# Side-chain preferences of a minibinder against a NifU N-terminal domain protein

The target is the NIF system FeS cluster assembly NifU N-terminal domain-containing protein from Alphaproteobacteria.

Target sequence: MMDKIYNRDVLRLAAQIGATEPLLNPDATTSVRSPLCGSTIEVSLKVSGGLITKFGQSIQACALGQASASIVAENVIGKNRRQILEGRKMVNRMLEGNGEAPRGDWSAFNALIPARDAKPRHGAILMPFDAVISCLDKVSVK

Starting binder sequence: NSPEEIRQPILFPIFTTVILEILDYLQQLIERGVGSEEFIAEIPALVIDMMDVRVNGFPGAEEILRRAERVIRRARRILAQ

This is the structural model for those sequences.
Amino acid sequence: MMDKIYNRDVLRLAAQIGATEPLLNPDATTSVRSPLCGSTIEVSLKVSGGLITKFGQSIQACALGQASASIVAENVIGKNRRQILEGRKMVNRMLEGNGEAPRGDWSAFNALIPARDAKPRHGAILMPFDAVISCLDKVSVK
Amino acid sequence: NSPEEIRQPILFPIFTTVILEILDYLQQLIERGVGSEEFIAEIPALVIDMMDVRVNGFPGAEEILRRAERVIRRARRILAQ
């Protein structure tokens, strides 16, 4: 029997995770830990004109965290901080049960709707966004 | 540096390739309506275990790859019928 939370779409998204090679000369690197489940991600970026031009990651998380990191990796290039924050807000509302899954570039998060019921995993799902935002904040400071 | 951080670059690409192949077989089995319910359920359980090993690099990687090989062979046999 297929688990509702670890469904086939989640497993395929997690399996297809990309951008897992390190960046040689990143403009910023940040590590984020999910406090409830202990998952971690390290994100490295290159940025030009406020837009992300290169992305690298290393993740240790359950399949939900890996699926989230996969979706973020497929959509982060060409985005600025506001767009990443808007994506995070849409995903967080989905997890809180306050709206439909994100549309547009973040629509693959529909597969993670069942994770509403896995509250300890919500941090792992949001942490790829948090790591990207933290990197962008490091770049903007200097 | 933890042993998992050192092992992850080695195991990650090998396991990722095998996981994707297994998931493709799972999709084909489901689409054709073949394979026992027990076998179909075994595949996601194996994939979850492989995803854990590819990021953590724990002992047992050889045994999990042998499980994967057996699953692939059985899936191929079923789909060839």
């Amino acid at each position: 029997m297929m688990d509702k939370i670890y469904n086939r779409d989640v497993l395929r998204l997690a399996a297809q995770i990309g951008a897992t090679e390190p960046l040689l000369n990143p403009d910023a690197t940040t590590s984020v830990r999910s406090p409830l489940c202990g998952s971690t991600i390290e994100v490295s970026l290159k940025v030009s004109g406020g837009l992300i031009t290169k992305f690298g990651q290393s993740i240790q998380a359950c399949a939900l965290g890996q699926a989230s990191a996969s979706i973020v990796a497929e959509n982060v290039i060409g985005k600025n901080r506001r767009q990443i924050l808007e994506g995070r807000k849409m995903v967080n509302r989905m997890l809180e049960g306050n709206g439909e899954a994100p549309r547009g570039d973040w629509s693959a998060f529909n597969a993670l709707i069942p994770a509403r019921d896995a509250k300890p995993r919500h941090g792992a799902i949001l942490m790829p966004f948090d790591a990207v935002i933290s990197c962008l904040d490091k770049v903007s400071v200097k | 540096n933890s042993p998992e951080e050192i092992r992850q670059p080695i195991l990650f690409p090998i396991f990722t390739t095998v996981i994707l192949e297994i998931l493709d077989y799972l999709q084909q089995l489901i689409e054709r309506g073949v394979g026992s319910e027990e076998f179909i359920a075994e595949i996601p359980a194996l994939v979850i275990d492989m995803m854990d090993v590819r990021v953590n690099g724990f002992p047992g990687a050889e045994e999990i790859l042998r499980r994967a090989e057996r699953v692939i062979r059985r899936a191929r046999r079923i789909l060839a019928q």

All structures and changes in binding described here are computational predictions, unconfirmed by measurement.

## The middle of binder helix 1

The first mutant, L20E, replaces a binder leucine whose partners are unknown, because the starting design cannot be placed reliably on the target. Its predicted engagement with the target fades. The mutant also lacks a defined binding mode, so contacts cannot explain the decline.

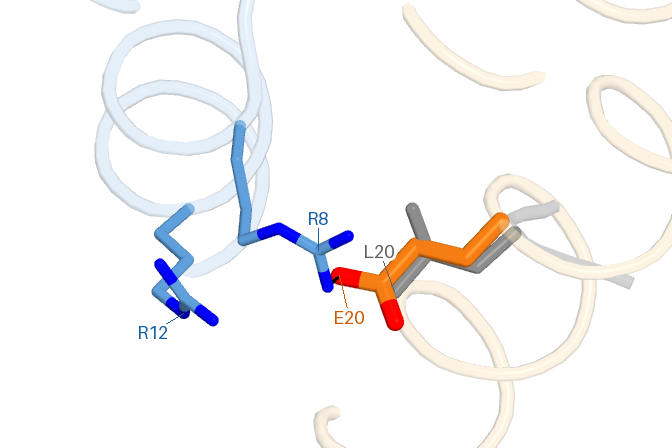
L20E with target R8 and R12, the old binder overlaid on the new pose (old side chain gray, new one orange, target residues blue). In every panel, a dashed line is a polar contact in that particular model; the discussion ignores those that don't recur across predictions.

L23V shortens a leucine one turn along the helix. In silico, it should lower affinity relative to the parent sequence. The complex remains uncertain, although valine's shorter reach and lower helix propensity may both contribute.

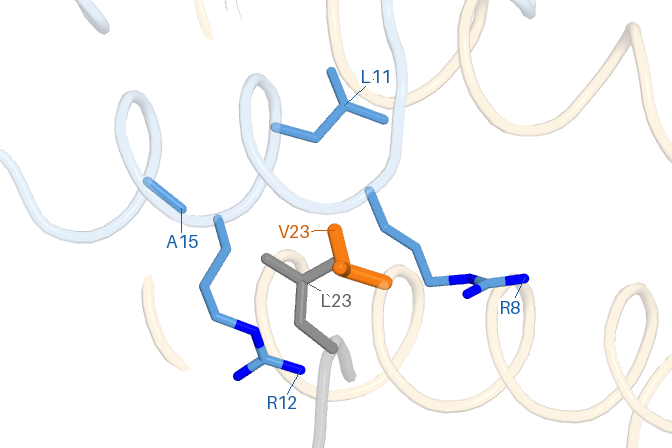
L23V with target R8, L11, R12 and A15.

D24I exchanges the neighbouring aspartate for a branched hydrophobic residue. There is reason to expect that it makes binding weaker. No dependable pose emerges, but the loss of negative charge is a possible cause.

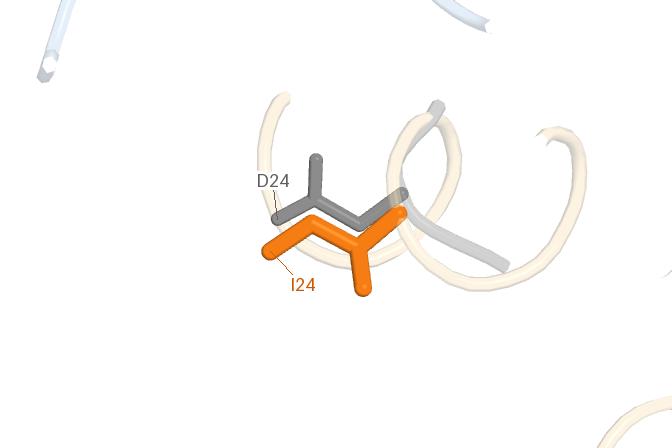
D24I, with the old binder overlaid on the new pose and no target residue near enough to draw.

L20H puts an imidazole ring in place of the leucine at position 20. Engagement is predicted to fade, and the binder's placement stays unresolved. Taken with L20E, this suggests that the position prefers a nonpolar side chain.

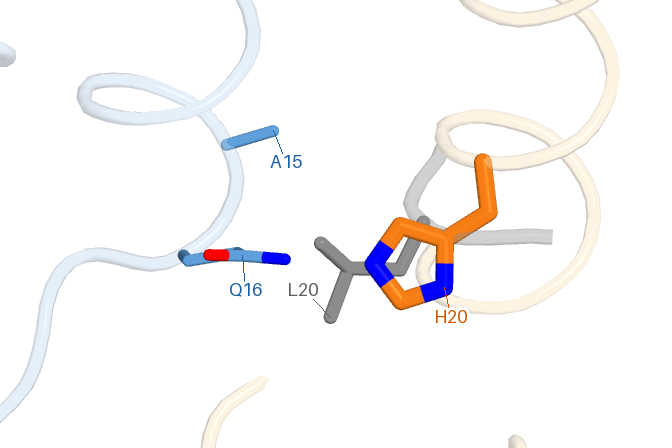
L20H with target A15 and Q16.

L23D replaces leucine with a short acidic residue. In silico, affinity should fall. No contacts can be assigned, but aspartate, like valine, offers less hydrophobic surface than leucine and suits a helix less well.

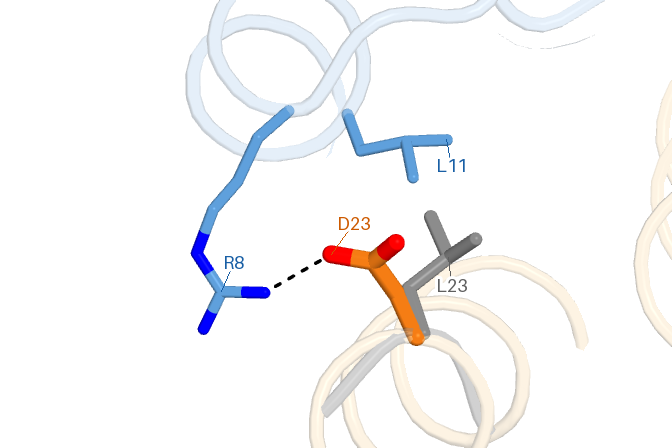
L23D with target R8 and L11, the old binder overlaid on the new pose.

## The end of binder helix 2 and polar sites on helix 1

V55N introduces an amide in helix 2, where the valine has no established partners. Binding is expected to be neither stronger nor weaker, and the parent sequence is retained. Binder N55 lies against target Q60 and A61, hydrogen bonding to the A61 backbone and, through its own backbone, to Q60. These bonds may only repay the cost of removing water from the amide.

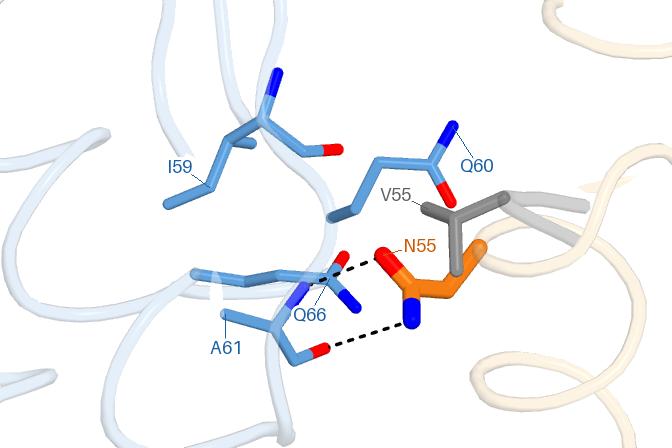
V55N with target I59, Q60, A61 and Q66.

T16S removes a methyl group from a helix 1 threonine whose contacts are likewise undefined. Predicted engagement remains steady, and the mutation is not kept. Binder S16 only grazes target A15, so the position probably contributes little.

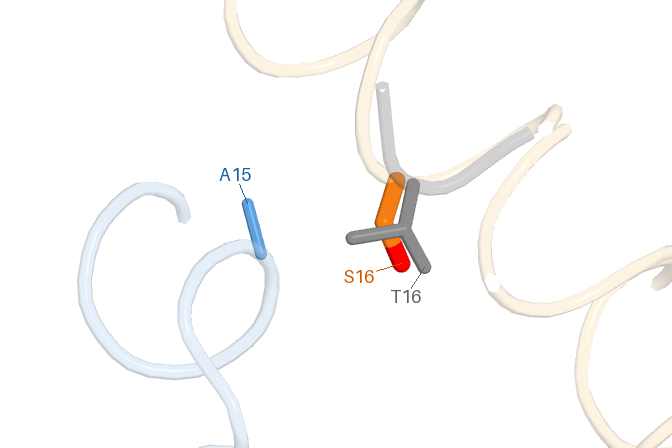
T16S with target A15.

R54Q replaces a helix 2 arginine with a shorter, neutral residue. The computed affinity drops. Arginine's reach or hydrogen bond donors may matter, but there is no reliable complex against which to check this.

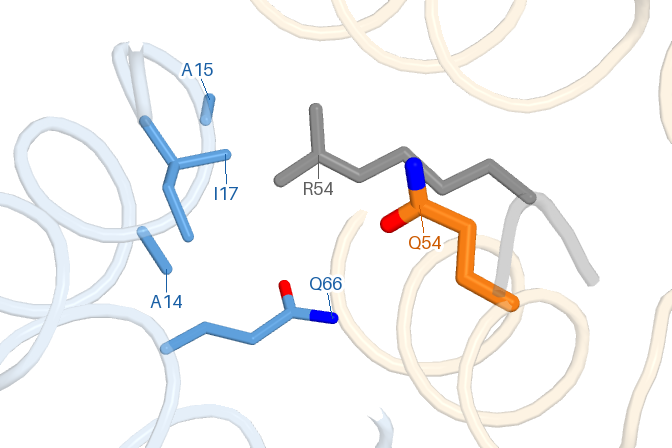
R54Q with target A14, A15, I17 and Q66.

D24N neutralizes the helix 1 aspartate while nearly preserving its shape. There is reason to expect weaker binding. The pose is again uncertain, but both substitutions at this position remove a carboxylate, which points to a role for its charge.

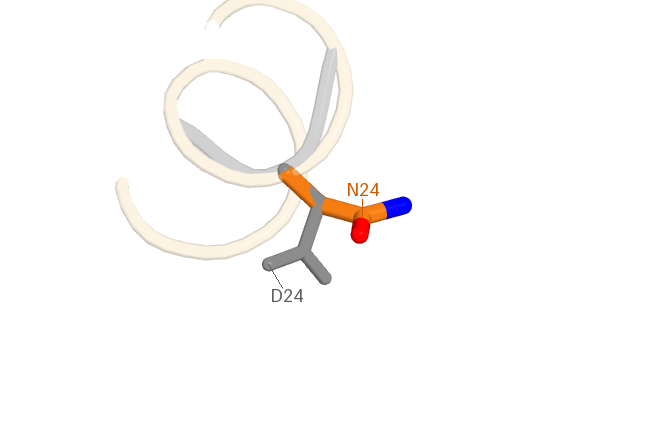
D24N, with the old binder overlaid on the new pose and no target residue near enough to draw.

## The surface around target L11 and A15

M51F substitutes an aromatic ring for a flexible helix 2 methionine with no assignable contacts. Predicted engagement intensifies greatly, and this mutant becomes the parent sequence. Binder F51 rests against target L11, A14, A15, A63 and Q66, spanning two helical segments. The small alanines probably leave a hydrophobic hollow that a less flexible side chain fills more favourably than methionine.

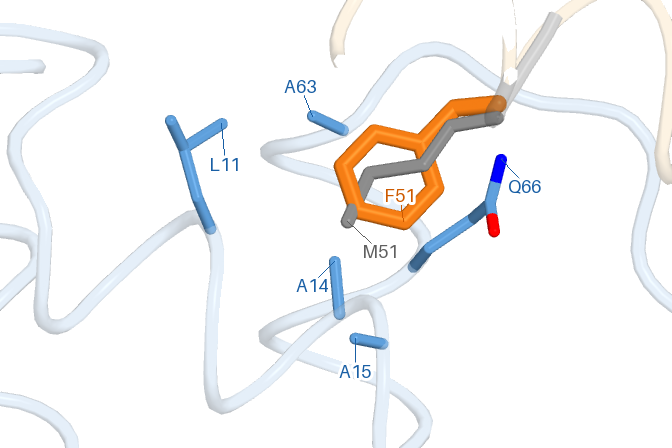
M51F with target L11, A14, A15, A63 and Q66.

P44Y replaces a helix 2 proline that only brushes target L11. In silico, it should raise affinity, and it is carried forward. Binder Y44 now packs against L11, while binder I19 gains contact with target A15. Tyrosine plausibly covers hydrophobic surface that proline cannot reach.

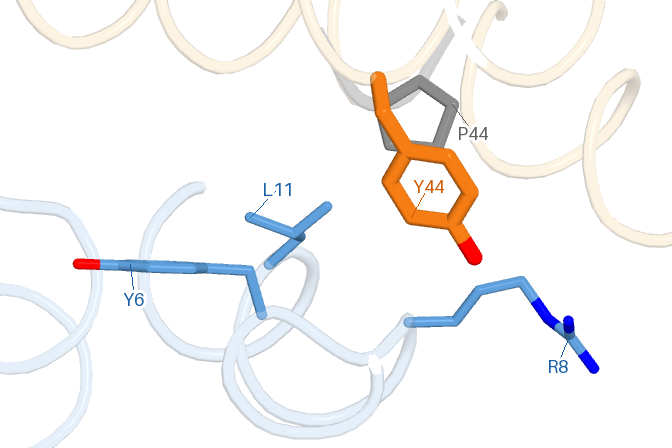
P44Y with target Y6, R8 and L11.

Y44W enlarges the ring that lies on target L11. Binding is expected to be much weaker, so tyrosine stays. The binder no longer adopts a reliable pose, perhaps because the indole is too broad for a site that accommodates a single ring.

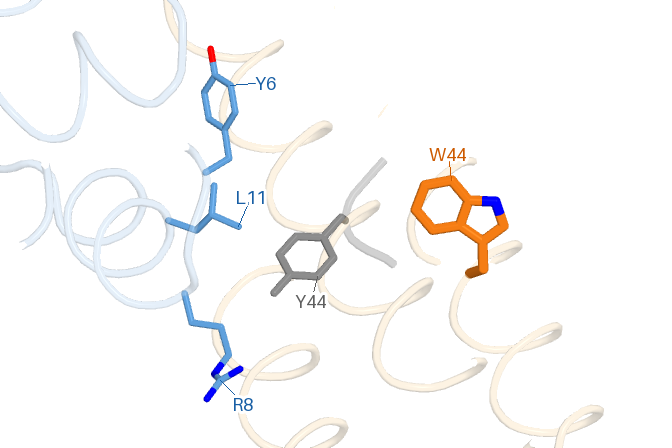
Y44W with target Y6, R8 and L11, the mutant overlaid on the pose of the parent sequence.

## The target loops at I17 and A61

F12Q changes a helix 1 phenylalanine that contacts target I17. Modelled engagement fades sharply, and the mutation is discarded. Binder Q12 makes no consistent contact with the target, suggesting that a polar amide cannot replace the ring's hydrophobic packing on this loop.

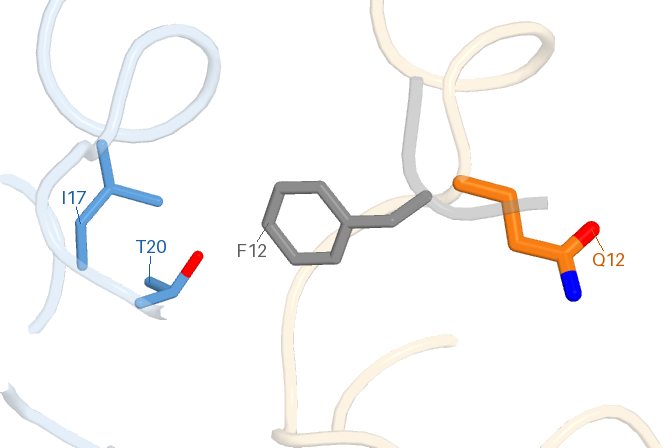
F12Q with target I17 and T20.

V55S alters a valine that, in the current parent sequence, touches target Q60 and Q66 and hydrogen bonds through its backbone to Q60. In silico, affinity should rise substantially, and the mutation joins the parent sequence. Binder S55 hydrogen bonds to the backbone of target I59 and A61, and the backbone of binder F51 gains a bond to target Q66. A compact hydroxyl may fit this exposed backbone better than valine or asparagine, although V55N is assessed in a different background.

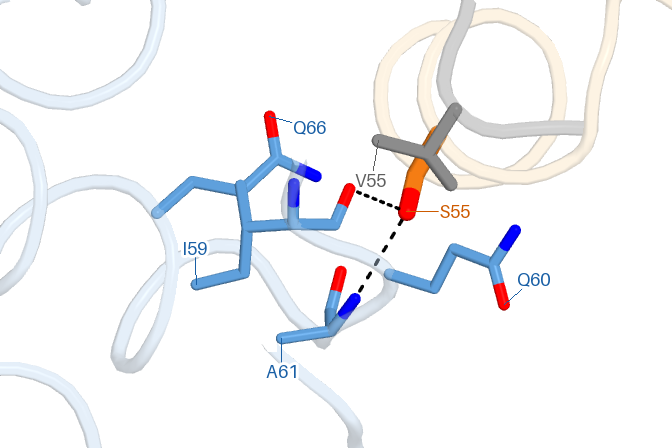
V55S with target I59, Q60, A61 and Q66.

## Along the target helix from R8 to Q16

L23F enlarges the binder leucine that sits against target L11 and R12. There is reason to expect far weaker binding, and leucine is retained. Binder F23 keeps those partners and adds target M2 and R8, while binder Q27 also reaches R8. However, binder L26 and I30 lose R8, and binder F51 no longer packs against target Q66. The ring appears to gain its own contacts at the expense of the surrounding fit.

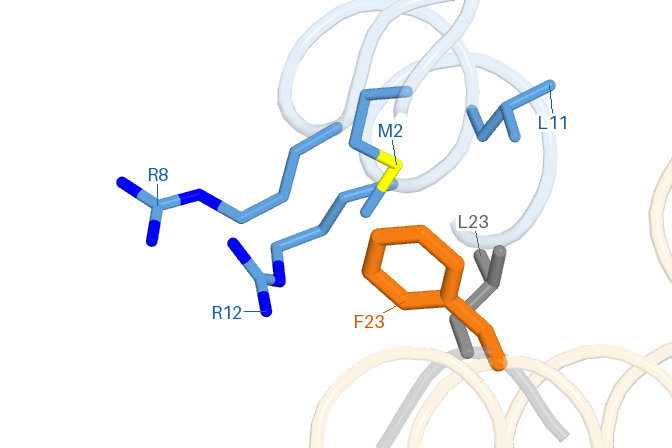
L23F with target M2, R8, L11 and R12.

I19M replaces the isoleucine on target A15 with a longer, unbranched chain. Predicted engagement fades markedly, leaving the parent sequence unchanged. Binder M19 still touches A15, as binder R54 now does, but binder F51 loses both its packing and its backbone hydrogen bond with target Q66. Isoleucine may therefore help to position helix 2.

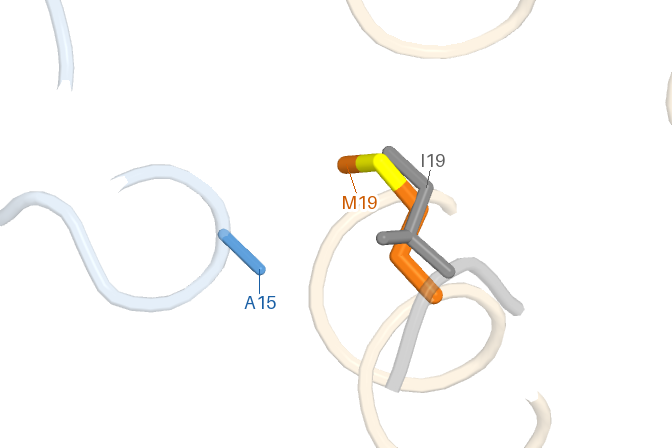
I19M with target A15.

F51L reduces the residue that contacts target L11, A14, A15, A63 and Q66. In silico, it should raise affinity, and it is adopted. Binder L51 retains packing with L11, A14 and A15 and the backbone hydrogen bond to Q66, while binder R54 gains contact with A15. Leucine, branched unlike methionine and smaller than phenylalanine, may fill the hollow while letting its neighbours settle closer.

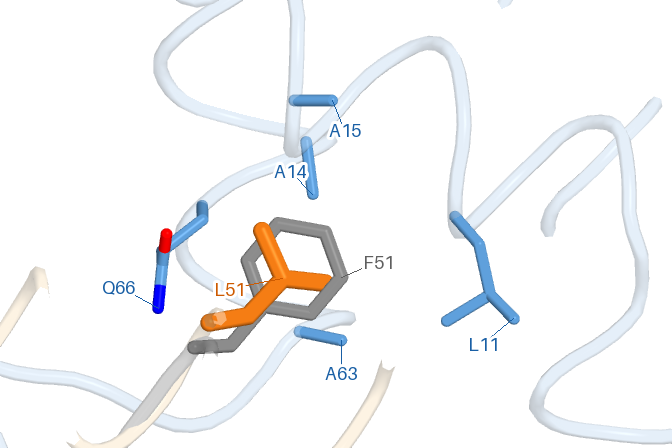
F51L with target L11, A14, A15, A63 and Q66.

I48M changes the helix 2 isoleucine that rests on target Y6. Binding is expected to stay about the same, and the parent sequence stands. Binder M48 preserves the Y6 contact, although binder L51 loses its packing with target L11. The site seems to tolerate either hydrophobic shape.

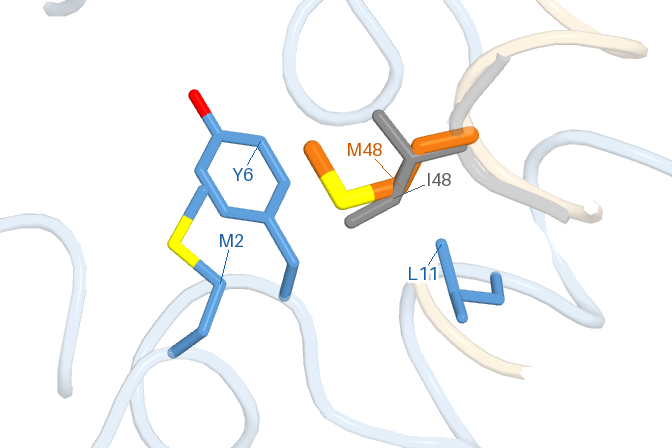
I48M with target M2, Y6 and L11.

## The interface as a whole

The best design is P44Y/M51L/V55S, which has a confidently modelled interface and is predicted to bind far better than the starting sequence.

Final binder sequence: NSPEEIRQPILFPIFTTVILEILDYLQQLIERGVGSEEFIAEIYALVIDMLDVRSNGFPGAEEILRRAERVIRRARRILAQ

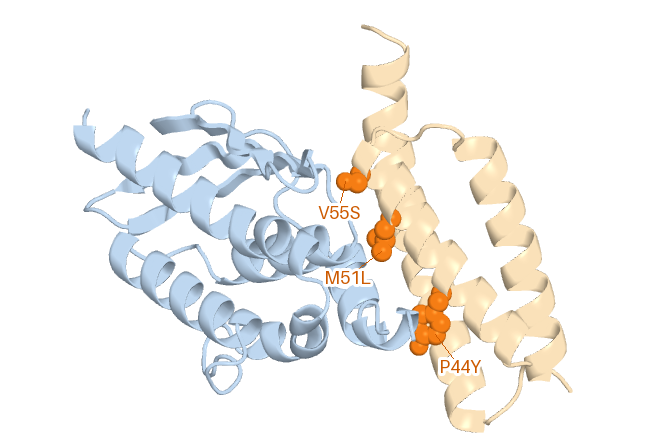
The final complex, with the target in pale blue, the binder in pale orange and the side chains that differ from the start as orange spheres.

The predictions favour a binder that covers target L11, A14 and A15 with closely fitted hydrophobic residues and makes hydrogen bonds beside that patch. On binder helix 2, this means leucine at 51, ahead of phenylalanine and well ahead of methionine, and tyrosine at 44, against target D3, R8 and L11. Serine is preferred at 55 for the backbone of target I59 and A61. Arginine at 54 hydrogen bonds to target Q66 and the backbone of A14 and A15, while position 48 accepts isoleucine or methionine.

On binder helix 1, the predictions favour phenylalanine at 12 against target I17 and T20, isoleucine at 19 against A15, leucine at 20 against A15 and Q16, and leucine at 23 against L11 and R12. Binder D24 forms a salt bridge with target R12 in the final model, consistent with the preference for its charge. The changes to avoid, by the same predictions, are polar residues at 12 and 20, loss of charge at 24 or 54, methionine at 19, tryptophan at 44, and shorter or bulkier side chains at 23.